Researcher: The target is a YbbR-like domain-containing protein from a Vulcanimicrobiota bacterium, possibly just one domain of it.

Target sequence: MQILRKNFALKILSVVLALGGWSYFRFANNPLITARFDQQLSVPITVIHLPVGYVAKYLDKEALVSIAAPKRGAPPLKPDDVKAVLDLGNRTVGVYNVPVELVAPNAVVQSLSPASVTLTVEKVEQRTFPLAVHYNETGNRAIVTSESNFSPTTVQVRGSSGDLSHVAAVLLNVLLPATPSKFDAMVHPIAVDASGAEVSNVQVSPNLIRMRARFVAGVVR

Starting nanobody: QVQLVESGGGLVQAGGSLRLSCAASGNISSIYAMGWYRQTPGSQRELVATIIYTSTNPAGNTNYVDSVKGRFTISGDNAKNTVYLQMSSLKPEDTAVYYCNLKELPGGSPDRDDYWGQGTQVTVSS

In silico complex, binder last:
Amino acid sequence: MQILRKNFALKILSVVLALGGWSYFRFANNPLITARFDQQLSVPITVIHLPVGYVAKYLDKEALVSIAAPKRGAPPLKPDDVKAVLDLGNRTVGVYNVPVELVAPNAVVQSLSPASVTLTVEKVEQRTFPLAVHYNETGNRAIVTSESNFSPTTVQVRGSSGDLSHVAAVLLNVLLPATPSKFDAMVHPIAVDASGAEVSNVQVSPNLIRMRARFVAGVVR
Amino acid sequence: QVQLVESGGGLVQAGGSLRLSCAASGNISSIYAMGWYRQTPGSQRELVATIIYTSTNPAGNTNYVDSVKGRFTISGDNAKNTVYLQMSSLKPEDTAVYYCNLKELPGGSPDRDDYWGQGTQVTVSS
């Protein structure tokens, strides 16, 4: 009984020290419990100092920013505490590879992706285009228009000179009904190129056109 | 609410000098960009000089429109939320209303980061 008590006390002490030692090394070395993580943020890439009457075109709209782990006691950064900018300064029309500048005054930035953005600066122009109507059929060729009108008959297309050079027409796409009917609706005009594909990055004004039409059974007379 | 107060404008003879200053009053947290713009009647407001403070260049990067390079110097005191424009060798074509612009890191409001002054007249006589 005395020998078992002596060995039992030493065995319990050894187990406690082993568990304490193991727990200390497990938790002290566990990055999820004691570590501070580098913070990753996705922030919009915006342009500053763009001259009035110009537009900047670029594909990379967001930056991934890796920021060093915050100091003990400092709160983590929010996306609003960081700004990724392309500073155009005194740049005018042209194609530029501009470094992404990060505004993070209380942070150590470890990485930034992309580090630079290729952008195109173009003049903003506005051109007047007549509206044309394109009727899409759904297999009923007996329906024709007896009258149609739309107001206004022209629109302003605003965009870069490059994008405007691709605009061949501005269309009102109208689906022909299966039966005779009256049409009175607001239709979105669409700027299209010579192949009929929509030209993006232009604004058509007004963006809603009131069109009235009468669709009747077709007999060419 | 934040107010920008411009000062230092006025009438000066060609070849003279002026120093514009612009200070923000009110609660403004962190300014990351400062600038001066000018406008003549019937024209759009044009950029004159800018300074931007970034993580890679905390002292600030400056830019100038070509017509003022070598004559104008922008500087900022980010701790005081104040921007200056030292104008020298002034020409009659520099006559305009000069506006300061401060850009604030949004802090929680991504839609508001620009502040504009009311403008100060600079007139350069020949």

Where is the site?

Modeller: It spans strand residues, including the target's I48, K83, V85, D87 and E101 to V103, and loop residues such as H49, N90 and P105, mixing hydrophobic and charged side chains. All structures and binding effects here are computed, and none is measured. Numbering is sequential along each chain, so it follows no antibody scheme.

Researcher: What does the swap L105Q, in the binder's CDR3, do?

Modeller: It makes the design far less likely to bind, by the model. L105 lies against the target's D81, K83, V103 and P105, and with glutamine there is no reliable placement for the binder. Valine, proline and the stem of lysine offer a greasy surface, which probably suits leucine better than a polar amide.

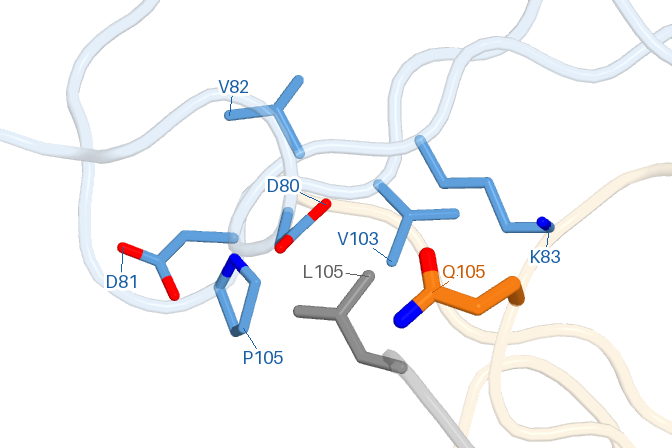
L105Q overlaid on the earlier pose, with the old side chain gray, the new one orange and target residues, including D81, K83, V103 and P105, blue. In every panel, a dashed line is a polar contact in that particular model; a bond that most other predictions lack is treated as absent in the text.

Researcher: And S55K, in CDR2?

Modeller: Predicted binding becomes much less likely. S55 hydrogen-bonds to the target's L102 through both its backbone and its side chain, whereas the lysine design has no dependable pose. Backbone pairing requires a close approach, which a long, charged side chain may obstruct.

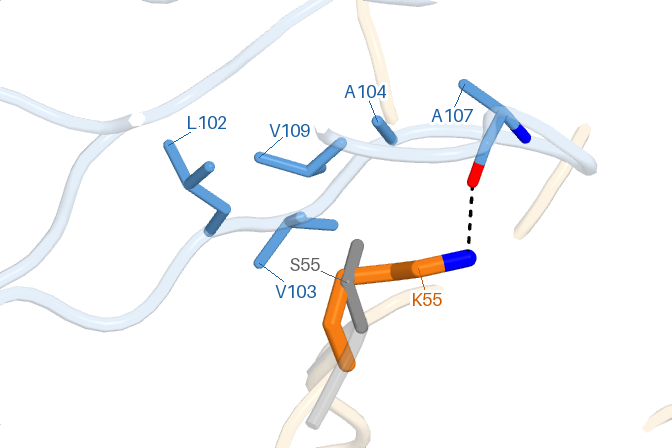
S55K beside the target's L102, V103 and A104.

Researcher: What about I52L, also in CDR2?

Modeller: This design is more likely to bind, by the model, and becomes the current lead. Isoleucine touches the target's I48 and D87; leucine keeps those and adds V85 and E101. Branching farther from the backbone may let it fit this surface better. The pose also shifts, and the binder's T56 loses its hydrogen bond to E101, so that bond appears dispensable.

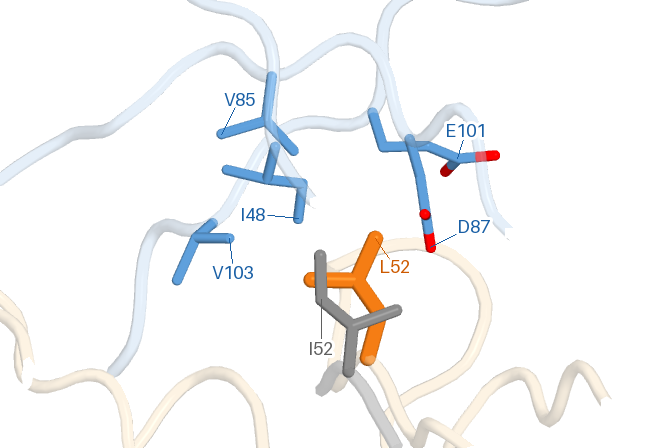
I52L with the target's I48, V85, D87 and E101.

Researcher: With L52 carried forward, how does its neighbour take Y53L?

Modeller: The model rates binding far less likely than for the current lead. Y53 only grazes the target's V103, yet leucine leaves the binder without a credible pose. So faint a contact doesn't explain the result; the ring might help shape CDR2.

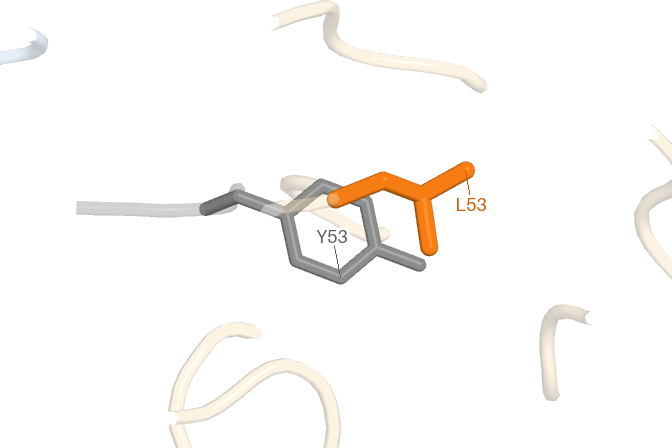
Y53L overlaid on the earlier pose, with no target residue near enough to draw.

Researcher: What happens with Y32M, in CDR1?

Modeller: It is about as likely to bind, by the model, so the current lead stands. Y32 rests on the target's K83 and V103, while methionine makes no consistent contact. The pose moves, and the binder's I31 picks up K83, V103 and P105, which may compensate for the missing ring.

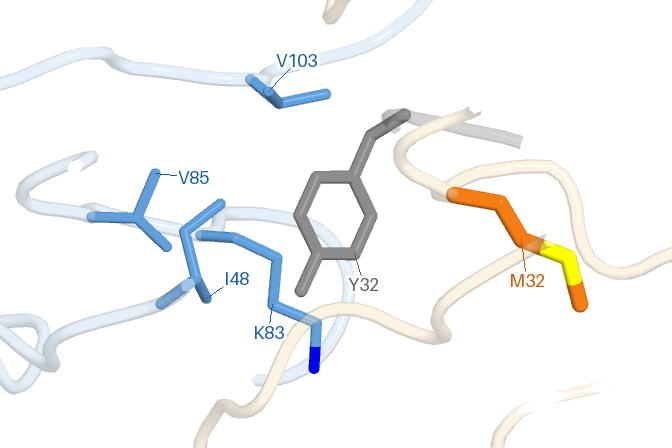
Y32M near the target's K83 and V103.

Researcher: How does L105Q fare now that L52 is present?

Modeller: Again the predicted chance of binding drops sharply. In the current lead, L105 covers the target's K83, V103 and P105, and glutamine once more yields no trustworthy pose. The same result in both backgrounds supports a need for nonpolar contact here.

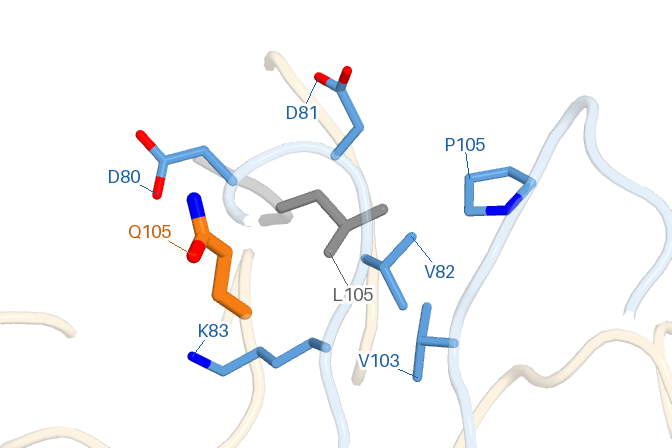
L105Q overlaid on the earlier pose, near the target's K83, V103 and P105.

Researcher: And T50L, in CDR2?

Modeller: By the model, that design is much less likely to bind. T50 sits against the target's H49, and with leucine the complex cannot be placed with confidence. The larger side chain may crowd the histidine, or threonine's hydroxyl and branching may support the binder's local structure.

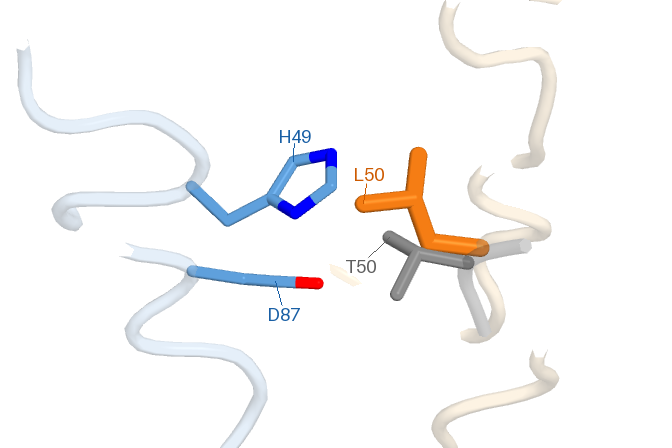
T50L overlaid on the earlier pose, beside the target's H49 and D87.

Researcher: What does D113Q do in CDR3?

Modeller: It leaves the design far less likely to bind in the prediction. D113 forms a salt bridge with the target's K83 in the starting design, but only brushes it in the current lead. Neutral glutamine gives no settled pose, perhaps because even a loose charge attraction matters.

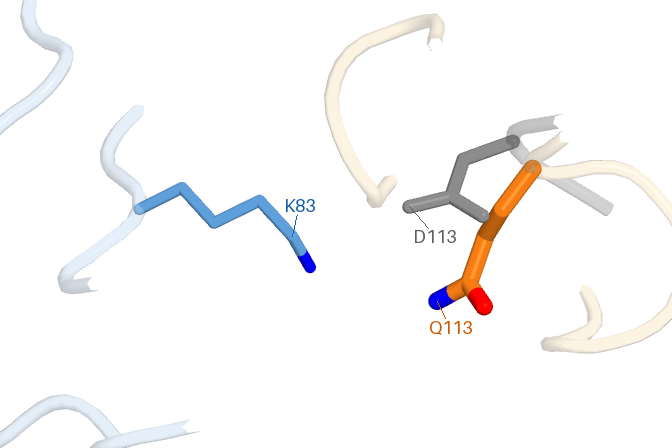
D113Q overlaid on the earlier pose, with the target's K83.

Researcher: And the shorter side chain of D113T?

Modeller: Binding is also much less likely, by the model. Aspartate's light touch on the target's K83 gives way to a threonine with no lasting target contact. Both swaps remove the negative charge, which suggests it is useful, though aspartate could instead be stabilizing CDR3.

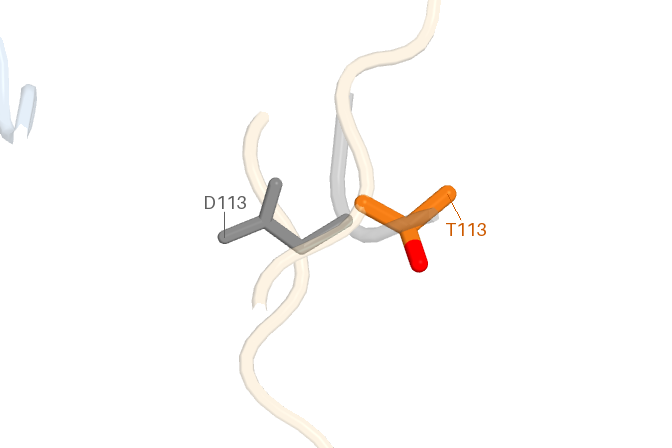
D113T with the old binder overlaid on the new pose and no target residue near enough to draw.

Researcher: Back in CDR1, what comes of Y32W?

Modeller: The modelled likelihood of binding falls steeply. Tyrosine's contacts with the target's K83 and V103 give way to an uncertain pose. Since methionine is tolerated, an aromatic ring seems neither necessary nor sufficient, and tryptophan may be too bulky.

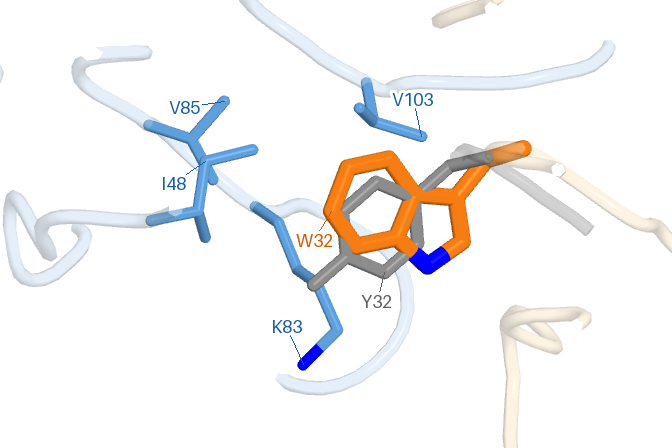
Y32W among the target's I48, K83, V85 and V103.

Researcher: What about G107R, in CDR3?

Modeller: The model makes it far less likely to bind. G107 skims the target's D80 and D81, and although arginine could in principle pair with those acids, no convincing pose emerges. The loop may need glycine's flexibility or small size.

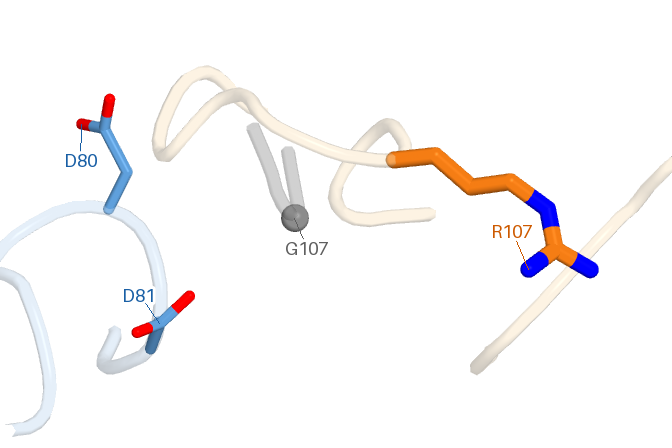
G107R overlaid on the earlier pose, by the target's D80 and D81.

Researcher: And T54F, in CDR2?

Modeller: Its predicted prospects of binding are much poorer. T54 nestles against the target's E101, while the phenylalanine design has no reliable pose. A large nonpolar ring is probably a poor neighbour for that carboxylate, and it might disturb the backbone pairing of the binder's adjacent S55.

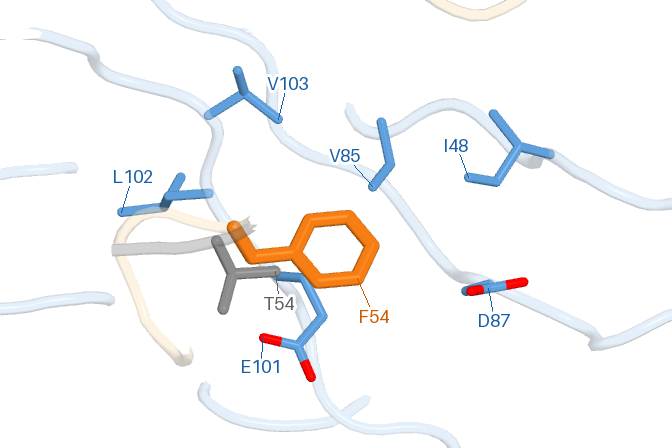
T54F near the target's E101, L102 and V103.

Researcher: How does Y32K turn out?

Modeller: Far less likely to bind, by the model. Lysine replaces the ring lying on the target's K83 and V103, and the binder's placement becomes doubtful. Positive charge beside K83 may be repelled. Together, the swaps here suggest a preference for an uncharged side chain no bigger than tyrosine.

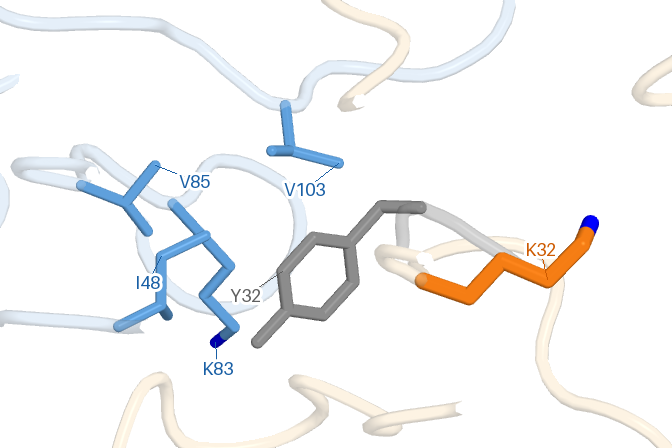
Y32K with the target's K83 and V103 nearby.

Researcher: What does S30Y do, in CDR1?

Modeller: The model finds this design more likely to bind, and it becomes the current lead. Serine has no persistent target contact, whereas tyrosine reaches the target's P105. Aromatic rings often stack well against proline, so this plausibly extends the interface at its edge.

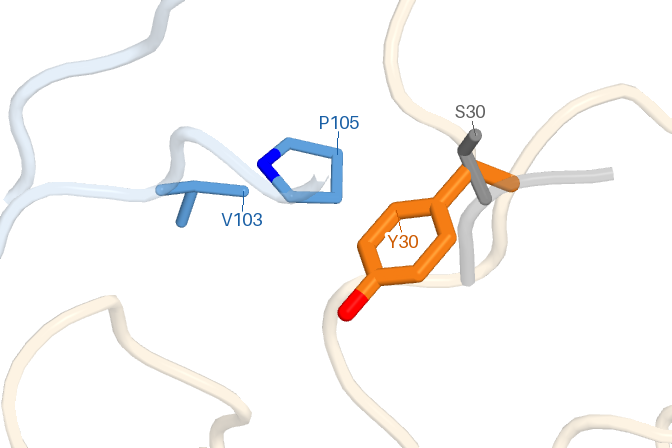
S30Y beside the target's V103 and P105.

Researcher: Which design is best overall?

Modeller: The one carrying I52L/S30Y. By the model it is far more likely to bind than the starting nanobody, although its predicted interface is only moderately confident.

Final sequence: QVQLVESGGGLVQAGGSLRLSCAASGNISYIYAMGWYRQTPGSQRELVATILYTSTNPAGNTNYVDSVKGRFTISGDNAKNTVYLQMSSLKPEDTAVYYCNLKELPGGSPDRDDYWGQGTQVTVSS

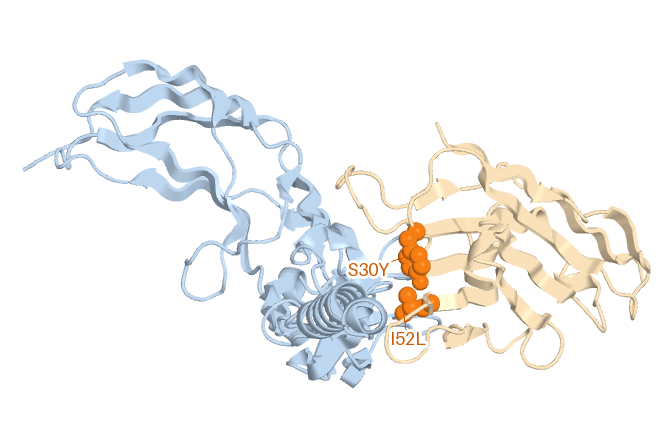
The whole final complex, target pale blue and binder pale orange, with the side chains changed by I52L/S30Y as orange spheres.

Researcher: So what does this target want from a binder?

Modeller: The predictions favor well-fitted nonpolar contact in two areas. The binder's L52 covers the target's I48, V85, D87 and E101. The binder's L105, Y32 and Y30 share the target's K83, V103 and P105, with methionine tolerated at binder position 32.

They also favor small polar side chains at close quarters: the binder's T50 against H49, T54 against E101, and S55 hydrogen-bonding to the backbone of L102 and A104. The binder's Q44, L47, Y64 and K103 touch the target too, but no swap tests them.

The binder's Y53, G107 and D113 are worth keeping despite their faint contacts. The predictions argue against a polar amide at binder position 105, larger side chains at 50, 54, 55 and 107, tryptophan or lysine at 32, and loss of the negative charge at 113.